# Reading a protein interface one change at a time: a small binder on BtrW

The target is BtrW, a bacterial serine/threonine-protein kinase, and the binder is a 68-residue miniprotein.

Target sequence: MKELIIDATVENIEKVVEFVDEQLEKLECPMKAQMQIDIAIDELFGNIAHYAYKPEVGSAVVRVEVMENPLAVAVTFIDNGVPYDPLAAKDPDTTLSAEERQIGGLGIYMVKKSMDEISYEYQDGKNILKIRKNI

Starting design: MEPFEFYIDPDDAIVYAKTRIDKDGNTIVRIFVLDDDGDIDPYQYQLSPTEKATEETIVEIVRKVVLQ

Predicted starting complex, target first:
Amino acid sequence: MKELIIDATVENIEKVVEFVDEQLEKLECPMKAQMQIDIAIDELFGNIAHYAYKPEVGSAVVRVEVMENPLAVAVTFIDNGVPYDPLAAKDPDTTLSAEERQIGGLGIYMVKKSMDEISYEYQDGKNILKIRKNI
Amino acid sequence: MEPFEFYIDPDDAIVYAKTRIDKDGNTIVRIFVLDDDGDIDPYQYQLSPTEKATEETIVEIVRKVVLQ
Repeated sequence: MKELIIDATVENIEKVVEFVDEQLEKLECPMKAQMQIDIAIDELFGNIAHYAYKPEVGSAVVRVEVMENPLAVAVTFIDNGVPYDPLAAKDPDTTLSAEERQIGGLGIYMVKKSMDEISYEYQDGKNILKIRKNI
Repeated sequence: MEPFEFYIDPDDAIVYAKTRIDKDGNTIVRIFVLDDDGDIDPYQYQLSPTEKATEETIVEIVRKVVLQ
């Protein structure tokens, strides 16, 4: 298990991605899975940066865990901001044409499609969001 | 730059693109395409020093990488 404690800012997204990628590279994570995890970090940590503490800046914990049977990586995002469940958003209608599709939510939808598990919990004043990807 | 979403013809494939700066200062474009089977196909492209990090440039890159 490895943890990073960092200010939840858009500027710090890249540092979080680097922190996680270093762990994935040590595990020889397949490139496709690593790239899918990177977009999940962009979306989930970005949501914390945009919503959790506005207008203030607060910190988040990013935790990386290696799991067995099957071999997988779990990434957990923890913040002390206002309760916000990014998974509660309605999935976009991907059957609509470009001109008909108007609403965001593709980022979180693609995260949900690309991860093997994703969950949200608010407990003890903390938003806790966990993703898992088999590798 | 901020992530942005767009469609590419002819299949109206949904594309999500983001950029990051790697450890060497290079701009990496991360591209995610939702295919017809519902799978997420990731692509990566490193901008040359002469390429601008604009939405127009990235759309052109995505079309090359994904369609041609």

Both the structures and the verdicts on binding here are computed, from a model that scores predicted interfaces; nothing has been measured.

## How the starting design sits

The binder lays a four-stranded sheet across the target's helices and a nearby loop. That surface is mixed. The target's E14, D38, D42 and E43 make one stretch acidic, I39, L106 and M110 offer greasy patches, and K32, R101 and K113 add positive charge.

The starting design answers with a mixture of its own. On strand 2, binder K18 forms salt bridges with the target's D42 and E43, and on strand 3 binder R30 pairs with D38 and D42. Binder Y7 and I14 lie near R101, while F32 rests against M35 and I39. On strand 4, D39 pairs with K32, and the backbone of I40 hydrogen-bonds to Q36.

Each mutant below is built on the current lead, the best design so far. Try predicting each outcome from the edit alone before reading on.

## The turn after strand 2, and strand 1

The first mutant combines I to L at position 21, D to E at position 22 and K to R at position 23. If we introduce these three changes, what we should see is steady binding, according to the prediction. L21 has no lasting target contact, and E22 only grazes the target's E14. R23 does more: where K23 made slight contact with E18, the arginine forms salt bridges with both E14 and E18. It also comes close to the target's K15, and that repulsion may offset the new attractions. The starting design remains the current lead.

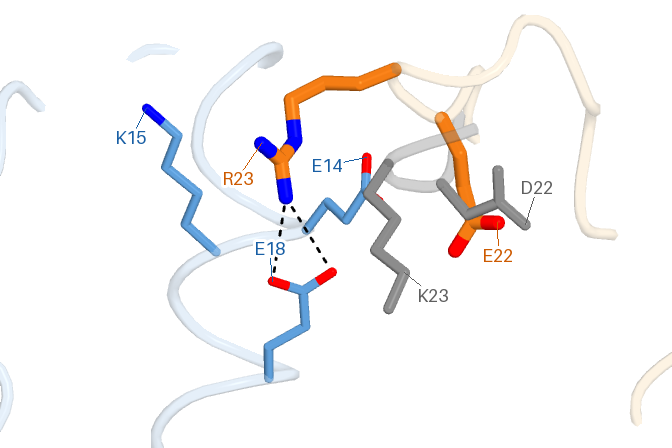
K23R and D22E near target residues E14, K15 and E18, with the old side chains gray, the new ones orange and the target's residues blue. The close-ups each come from a single predicted structure, whose polar contacts are dashed; the description keeps to bonds found in a majority of the models.

The next mutant pairs Y to V at position 7 with P to V at position 10, both on strand 1. Modeling suggests that, upon these changes, the binder gains a great deal of affinity for the target. Y7 packed against the target's A98 and R101 and hydrogen-bonded to R101. V7 gives up that bond and settles against A98 and L106 instead. A small, greasy side chain probably suits those two nonpolar neighbors, though the contacts alone hardly account for so large a gain. Position 10 touches nothing steadily before or after, and the two changes are not separated. Both are carried forward in the new current lead.

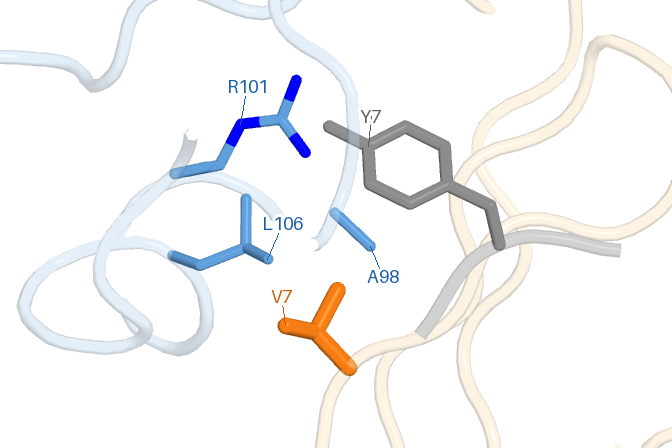
Y7V near target residues A98, R101 and L106.

## Strand 4 and its neighbors

Now three changes arrive together: D to L at position 22, D to E at position 39 and I to V at position 40. The predicted grip of this variant on the target tightens. L22 packs against the target's E14, which D22 only brushed. E39 forms a salt bridge with K32, a contact D39 does not hold in the current lead. V40 keeps its backbone hydrogen bond to Q36 and its packing against K113 and S114, but loses M110. The opposite charges of E39 and K32 offer one plausible reason for the gain, but nothing here isolates it from the other two changes. All three join the current lead.

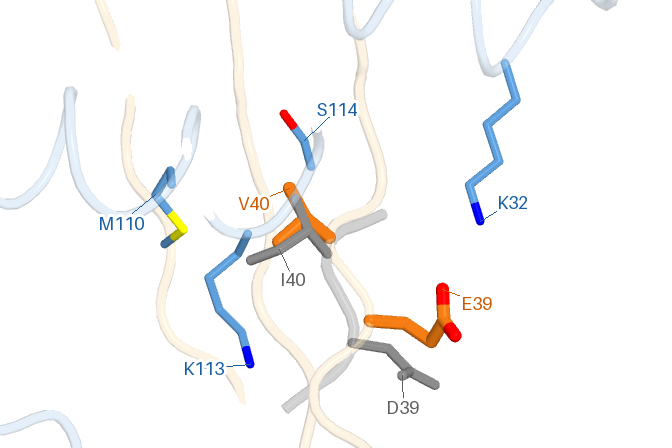
I40V and D39E near target residues K32, M110, K113 and S114.

Another mutant places M at position 34 in place of L, and returns position 40 from V to I. It seems that this pair, when placed in the current lead, is inconsequential for predicted binding. M34 keeps L34's contacts with the target's T94 and M110 and adds Y109. I40 recovers M110 while holding on to Q36, K113 and S114. Meanwhile, binder Y16 loses its packing against L106. Since every new side chain here is nonpolar like the one it replaces, the surface probably sees much the same chemistry. The current lead stays as it was, with L34 and V40.

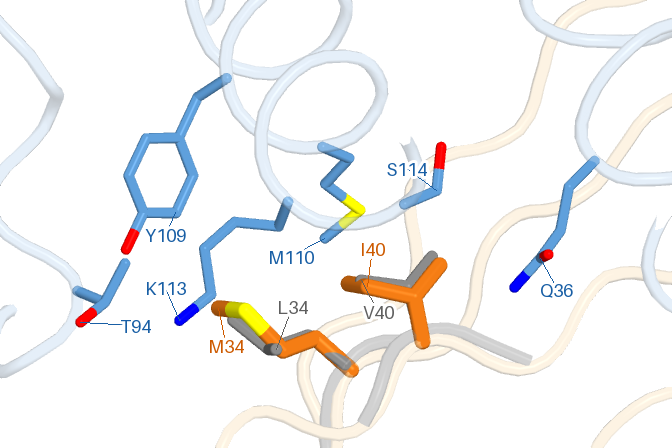
V40I and L34M near target residues Q36, T94, Y109, M110, K113 and S114.

## The charged positions of strands 1 and 2

This mutant changes D to Q at position 9 and K to R at position 18. The predicted outcome is no real change in binding to the target. D9 had a salt bridge with the target's R101, plus packing and a hydrogen bond to the backbone of A98; Q9 merely skims S97 and A98. R18, by contrast, keeps everything K18 had: the salt bridges with D42 and E43 and the hydrogen bond to D42's backbone. It packs against both acids as well. Preserving the positive charge at position 18 may be what keeps this end of the interface steady. Neither change is kept.

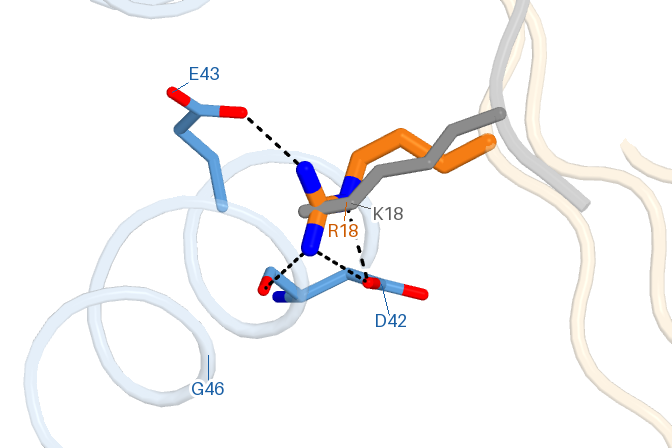
K18R near target residues D42, E43 and G46.

Next come D to E at position 9, K to P at position 18 and I to V at position 31. Together they may render the binder, relative to the current lead, far less potent at binding the target, by the model's estimate. E9 loses all of D9's steady contacts. P18 still leans on the target's D42, but the salt bridges with D42 and E43 are gone, since proline carries no charge. V31 grazes I39 just as I31 did. The damage spreads, too: binder R20 loses its salt bridge with E14, and E39 loses K32. The missing charge at position 18 is a likely contributor, though the three changes are not tested apart. The current lead is unchanged.

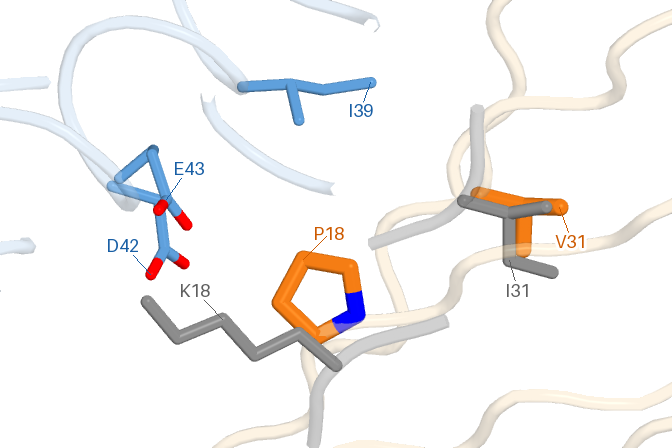
K18P and I31V near target residues I39, D42 and E43.

A single change follows: P to E at position 3, near the start of strand 1. If we introduce it, what we should see is tighter binding, the model predicts. P3 has no steady contact with the target. E3 packs against V10 and hydrogen-bonds to H50, despite sitting close to the like-charged D42. Binder M1 also comes to rest against V10 and E11, while R20 gives up its touch on V10. The new polar contact with H50 probably outweighs the repulsion from D42. Because the change is made alone, the predicted gain belongs to it, and E3 enters the current lead.

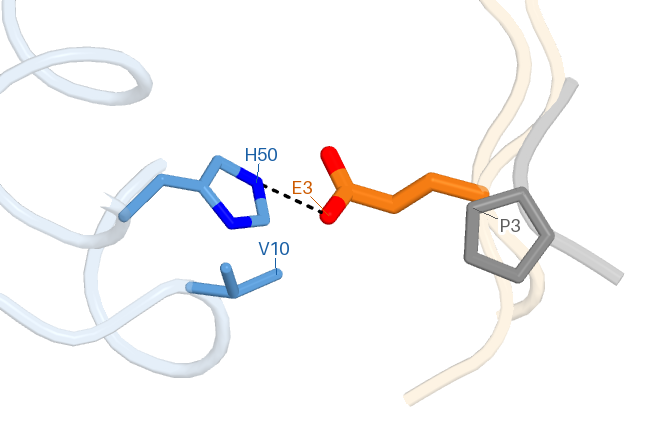
P3E near target residues V10 and H50.

## Positions 3, 30, 44 and 9

The following mutant carries E to R at position 3, R to Y at position 30 and Q to K at position 44. Modeling suggests that, upon these changes, the binder loses a great deal of affinity for the target. R3 swaps the hydrogen bond to H50 for one to N47 and a salt bridge with E43. Y30 still packs against I39 and D42, but R30's salt bridges with E14 and D42 disappear. K44 makes only light contact with M35, much as Q44 did. Losing a positive charge that faced two acids is a reasonable suspect, but position 3 changes as well, so the blame can't be settled here. None of the three is carried forward.

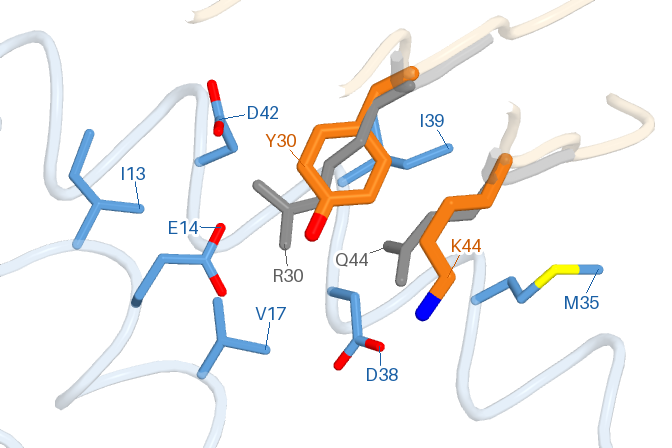
R30Y and Q44K near target residues I13, E14, V17, M35, D38, I39 and D42.

Position 9 then changes by itself, from D to R. The predicted grip of this variant on the target neither tightens nor loosens. D9's salt bridge with the target's R101 goes, along with its contacts at A98. R9 reaches the backbone of T94 and L96 with hydrogen bonds instead, though it now sits near R101, which has the same charge. The new bonds may roughly pay for the lost attraction. The current lead keeps D9.

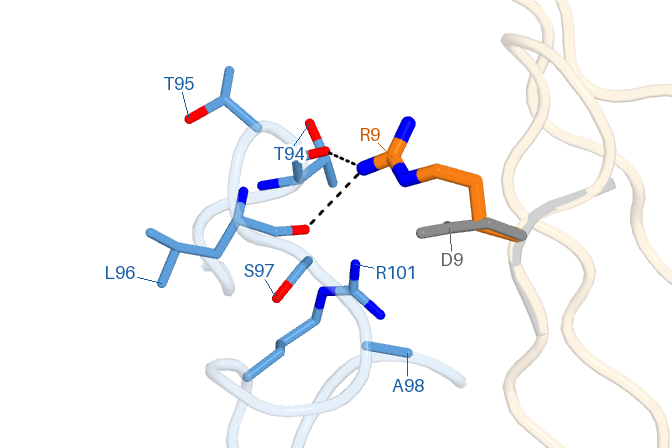
D9R near target residues T94, T95, L96, S97, A98 and R101.

## Along strand 2

Three larger, aromatic side chains come in at once: I to W at position 14, K to Y at position 18 and P to F at position 42. It seems that this trio, when placed in the current lead, is unfavorable to predicted binding. W14 trades T94 and M110 for L106 while keeping R101. Y18 only skims I39 and D42, without K18's salt bridges. F42 keeps M35 and gains I39, but leaves K32 and Q36. The whole binder shifts on the target, and M1 and E3 lose their contacts with V10. Extra bulk may be what forces that shift, though the lost charge at position 18 could matter just as much. The current lead stands.

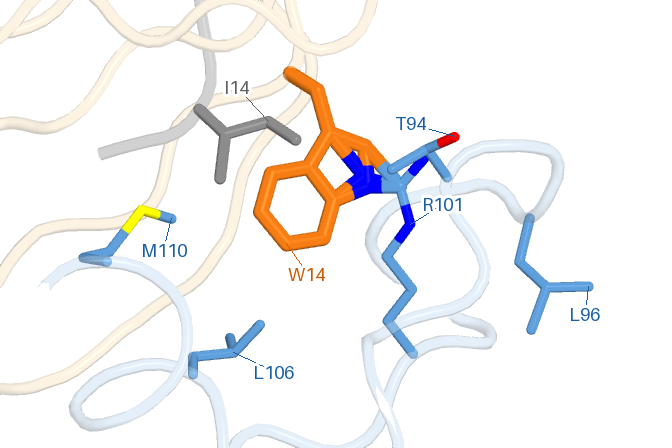
I14W near target residues T94, L96, R101, L106 and M110.

A lone change comes next: R to M at position 20. The predicted outcome is a loss of binding to the target. R20 forms salt bridges with the target's E14 and D42 and packs against I13. M20 still packs against E14 and reaches V10, but it has no charge to offer the two acids. That lost attraction is the likeliest reason for the decline. Nearby, E3 also loses its hydrogen bond to H50. With nothing else altered, the loss can be laid to this change, and R20 stays.

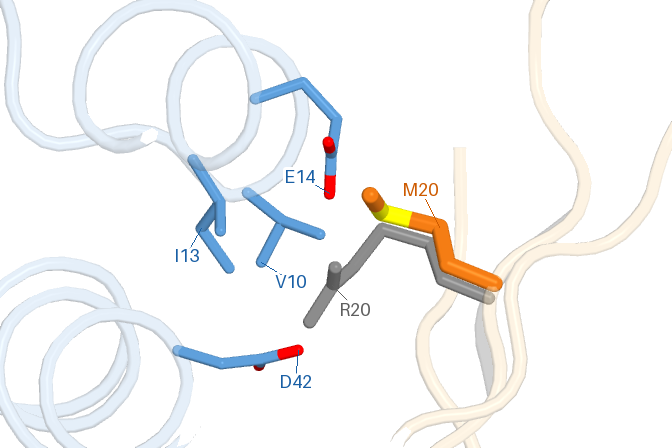
R20M near target residues V10, I13, E14 and D42.

At position 14, I to L is now made alone. It may render the binder, relative to the current lead, equally potent at binding the target, as far as the model can tell. L14 keeps I14's contacts with T94, R101 and M110 and adds L106. The two side chains are equally greasy and the same size, so a near tie is unsurprising. Binder D9 loses its salt bridge with R101 along the way. I14 remains in the current lead.

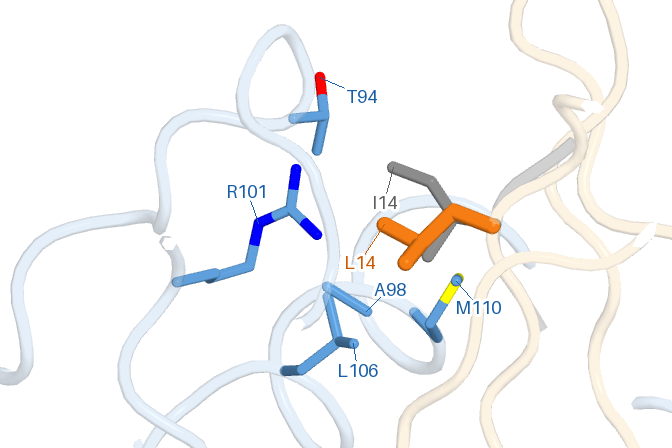
I14L near target residues T94, A98, R101, L106 and M110.

The same I to L change at position 14 returns alongside I to F at position 8. If we introduce both, what we should see is steady binding, the model predicts. L14 again touches T94, R101, L106 and M110. F8 only grazes A98, where I8 had no steady contact. D9 loses its packing against A98 and its salt bridge with R101. An added aromatic ring probably counts for little when it hardly meets the target. Neither change is kept.

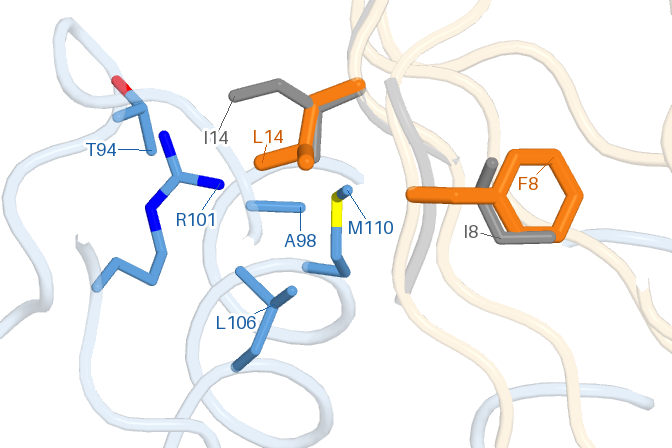
I14L and I8F near target residues T94, A98, R101, L106 and M110.

## Position 44, and a trio reaching into the helix

Q to K at position 44 now appears on its own. Modeling suggests that, upon this change, the binder retains its affinity for the target. Q44 lightly touched the target's M35 and D38; K44 touches only M35, and just as lightly. With so little contact on either side of the swap, there is probably little to win or lose. It also clears K44 of much suspicion in the earlier mutant that joined it to R3 and Y30. The current lead keeps Q44.

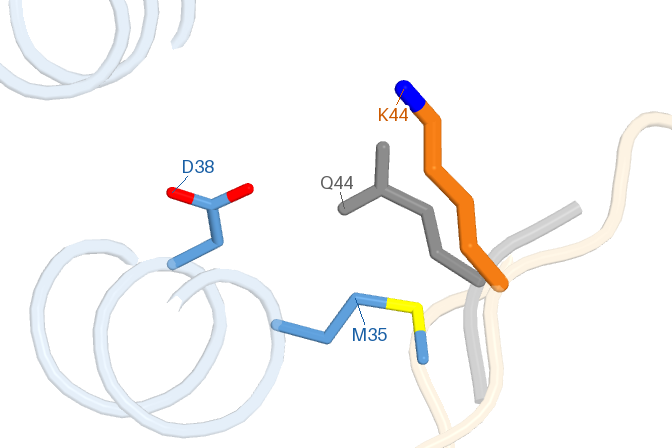
Q44K near target residues M35 and D38.

Another trio combines I to L at position 14, D to N at position 41 and I to A at position 61, the last of these in the binder's helix. The predicted grip of this variant on the target tightens. L14 adds L106 to its contacts, as before. N41 replaces D41's salt bridge with K32 by a hydrogen bond to the same lysine. Position 61 has no steady target contact with either residue. Elsewhere, V7 regains A98 and Q44 packs more firmly against M35. L14 made no real difference alone, so the gain probably needs one or both of its partners, but the contacts don't say which. All three changes enter the current lead.

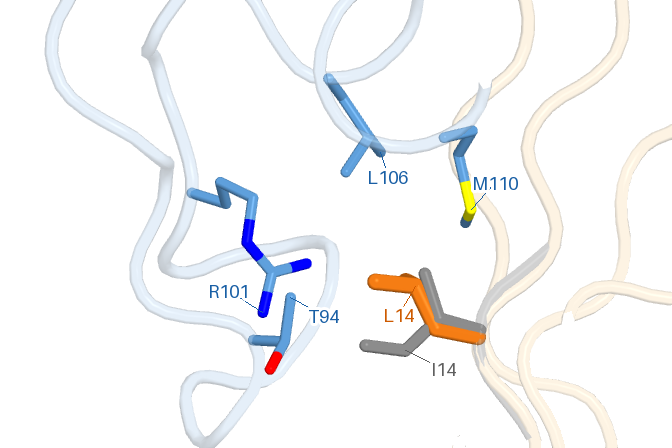
I14L near target residues T94, R101, L106 and M110.

## Strands 1 to 3 on the updated lead

D to R at position 9 is tried again, now with L14, N41 and A61 in place. It seems that this change is once more inconsequential for predicted binding. D9 packs against S97 and A98 and hydrogen-bonds to the backbone of A98. R9 bonds to the backbone of T94 and L96 instead, and L14 loses its contact with R101. One set of polar contacts probably stands in for the other. D9 stays.

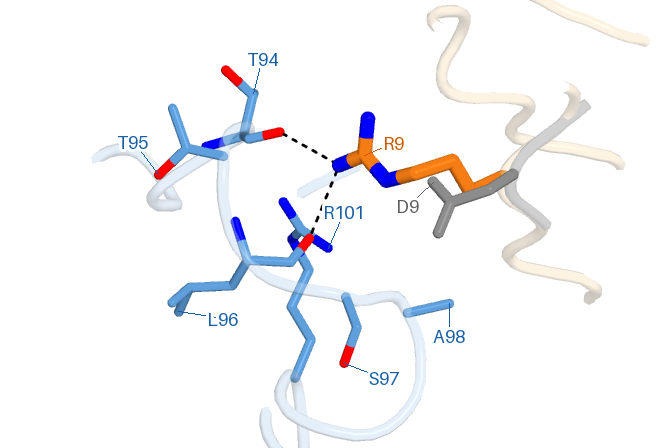
D9R near target residues T94, T95, L96, S97, A98 and R101.

Position 15 on strand 2 goes from V to A. The predicted outcome is no real change in binding to the target. Neither V15 nor A15 has a steady target contact, and the one difference is that binder L34 no longer packs against K113. A side chain this far from the target likely has little direct say in binding. V15 is retained.

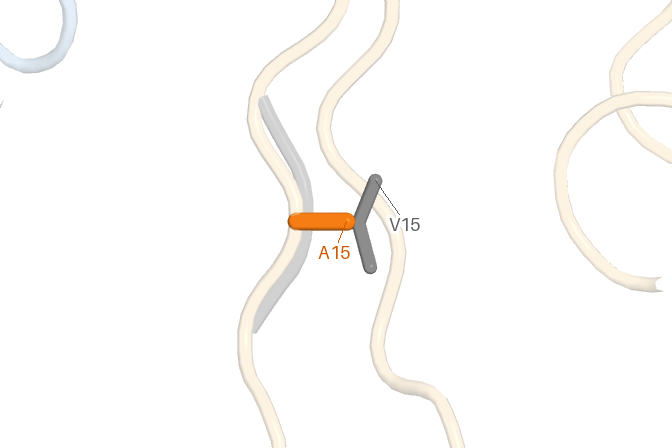
V15A, with no target residue close enough to be drawn.

The next mutant brings I to A at position 8, K to L at position 18 and R to G at position 30. Together they may render the binder, relative to the current lead, far less potent at binding the target, again by prediction. A8 skims A98 just as I8 did. L18 still packs against D42 and E43 but can't form K18's salt bridges. G30, with no side chain to extend, loses R30's salt bridges with E14 and D42 and only brushes I39. R20 drops its salt bridge with E14 as well. Removing two positive charges from an acidic surface is the likely cause, though their shares can't be divided. The current lead is left as it was.

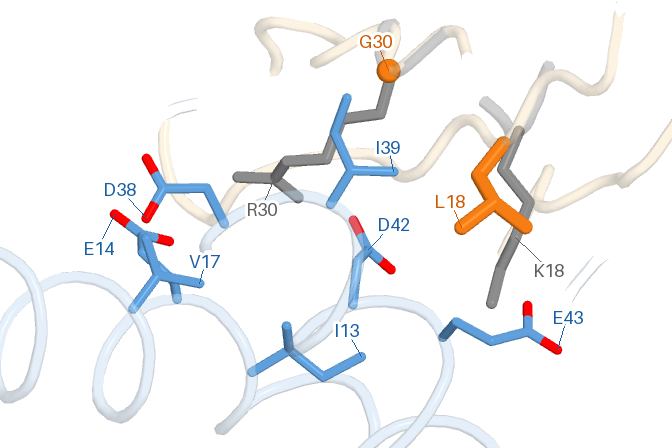
R30G and K18L near target residues I13, E14, V17, D38, I39, D42 and E43.

## The best design

The best design is therefore the lead that took on L14, N41 and A61. It differs from the start at nine positions: P3E, Y7V, P10V, I14L, D22L, D39E, I40V, D41N and I61A. It is predicted to bind far better than the starting design.

Best design: MEEFEFVIDVDDALVYAKTRILKDGNTIVRIFVLDDDGEVNPYQYQLSPTEKATEETIVEAVRKVVLQ

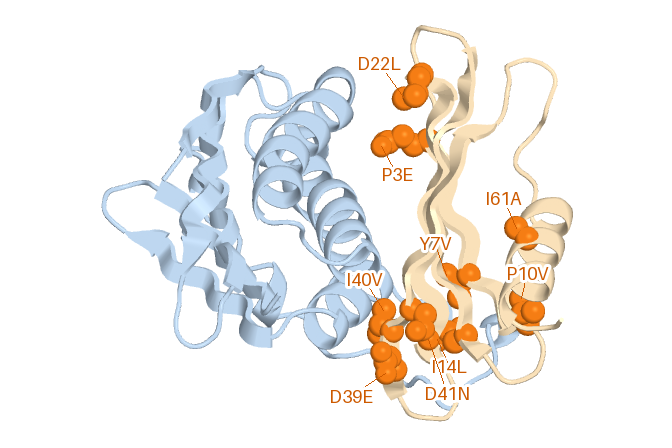
The whole final complex, with the target pale blue, the binder pale orange and the side chains that differ from the start shown as orange spheres.

## What this target wants from a binder

The predictions favor positive charge opposite the target's acidic patch. Binder position 20 gives the clearest case, since replacing its arginine with methionine alone weakens predicted binding. Position 18 holds steady with lysine or arginine, while proline, tyrosine and leucine appear only in mutants that do worse. Position 30 looks similar: tyrosine and glycine both feature in large predicted losses, though always with other changes. Uncharged side chains are best avoided at all three.

Position 3 favors glutamate, which reaches H50 and improves the prediction by itself. Arginine there occurs only in a losing combination.

Near A98, L106 and M110, the predictions favor modest, greasy side chains. Valine at position 7 arrives with a large gain, shared with position 10. Leucine and isoleucine are interchangeable at position 14 when swapped alone, while tryptophan comes with a shifted pose and a loss, in company with two other changes.

On strand 4, glutamate at position 39 and asparagine at position 41 both engage K32, and each arrives in an improving group, so their own worth is unproven. Position 40 seems content with valine or isoleucine.

Some places are forgiving. Position 9 accepts aspartate or arginine, position 44 accepts glutamine or lysine, and position 15 accepts valine or alanine, all with little predicted effect. Effort is better spent on matching the charges of E14, D42 and E43, and on keeping the greasy contacts snug without crowding them.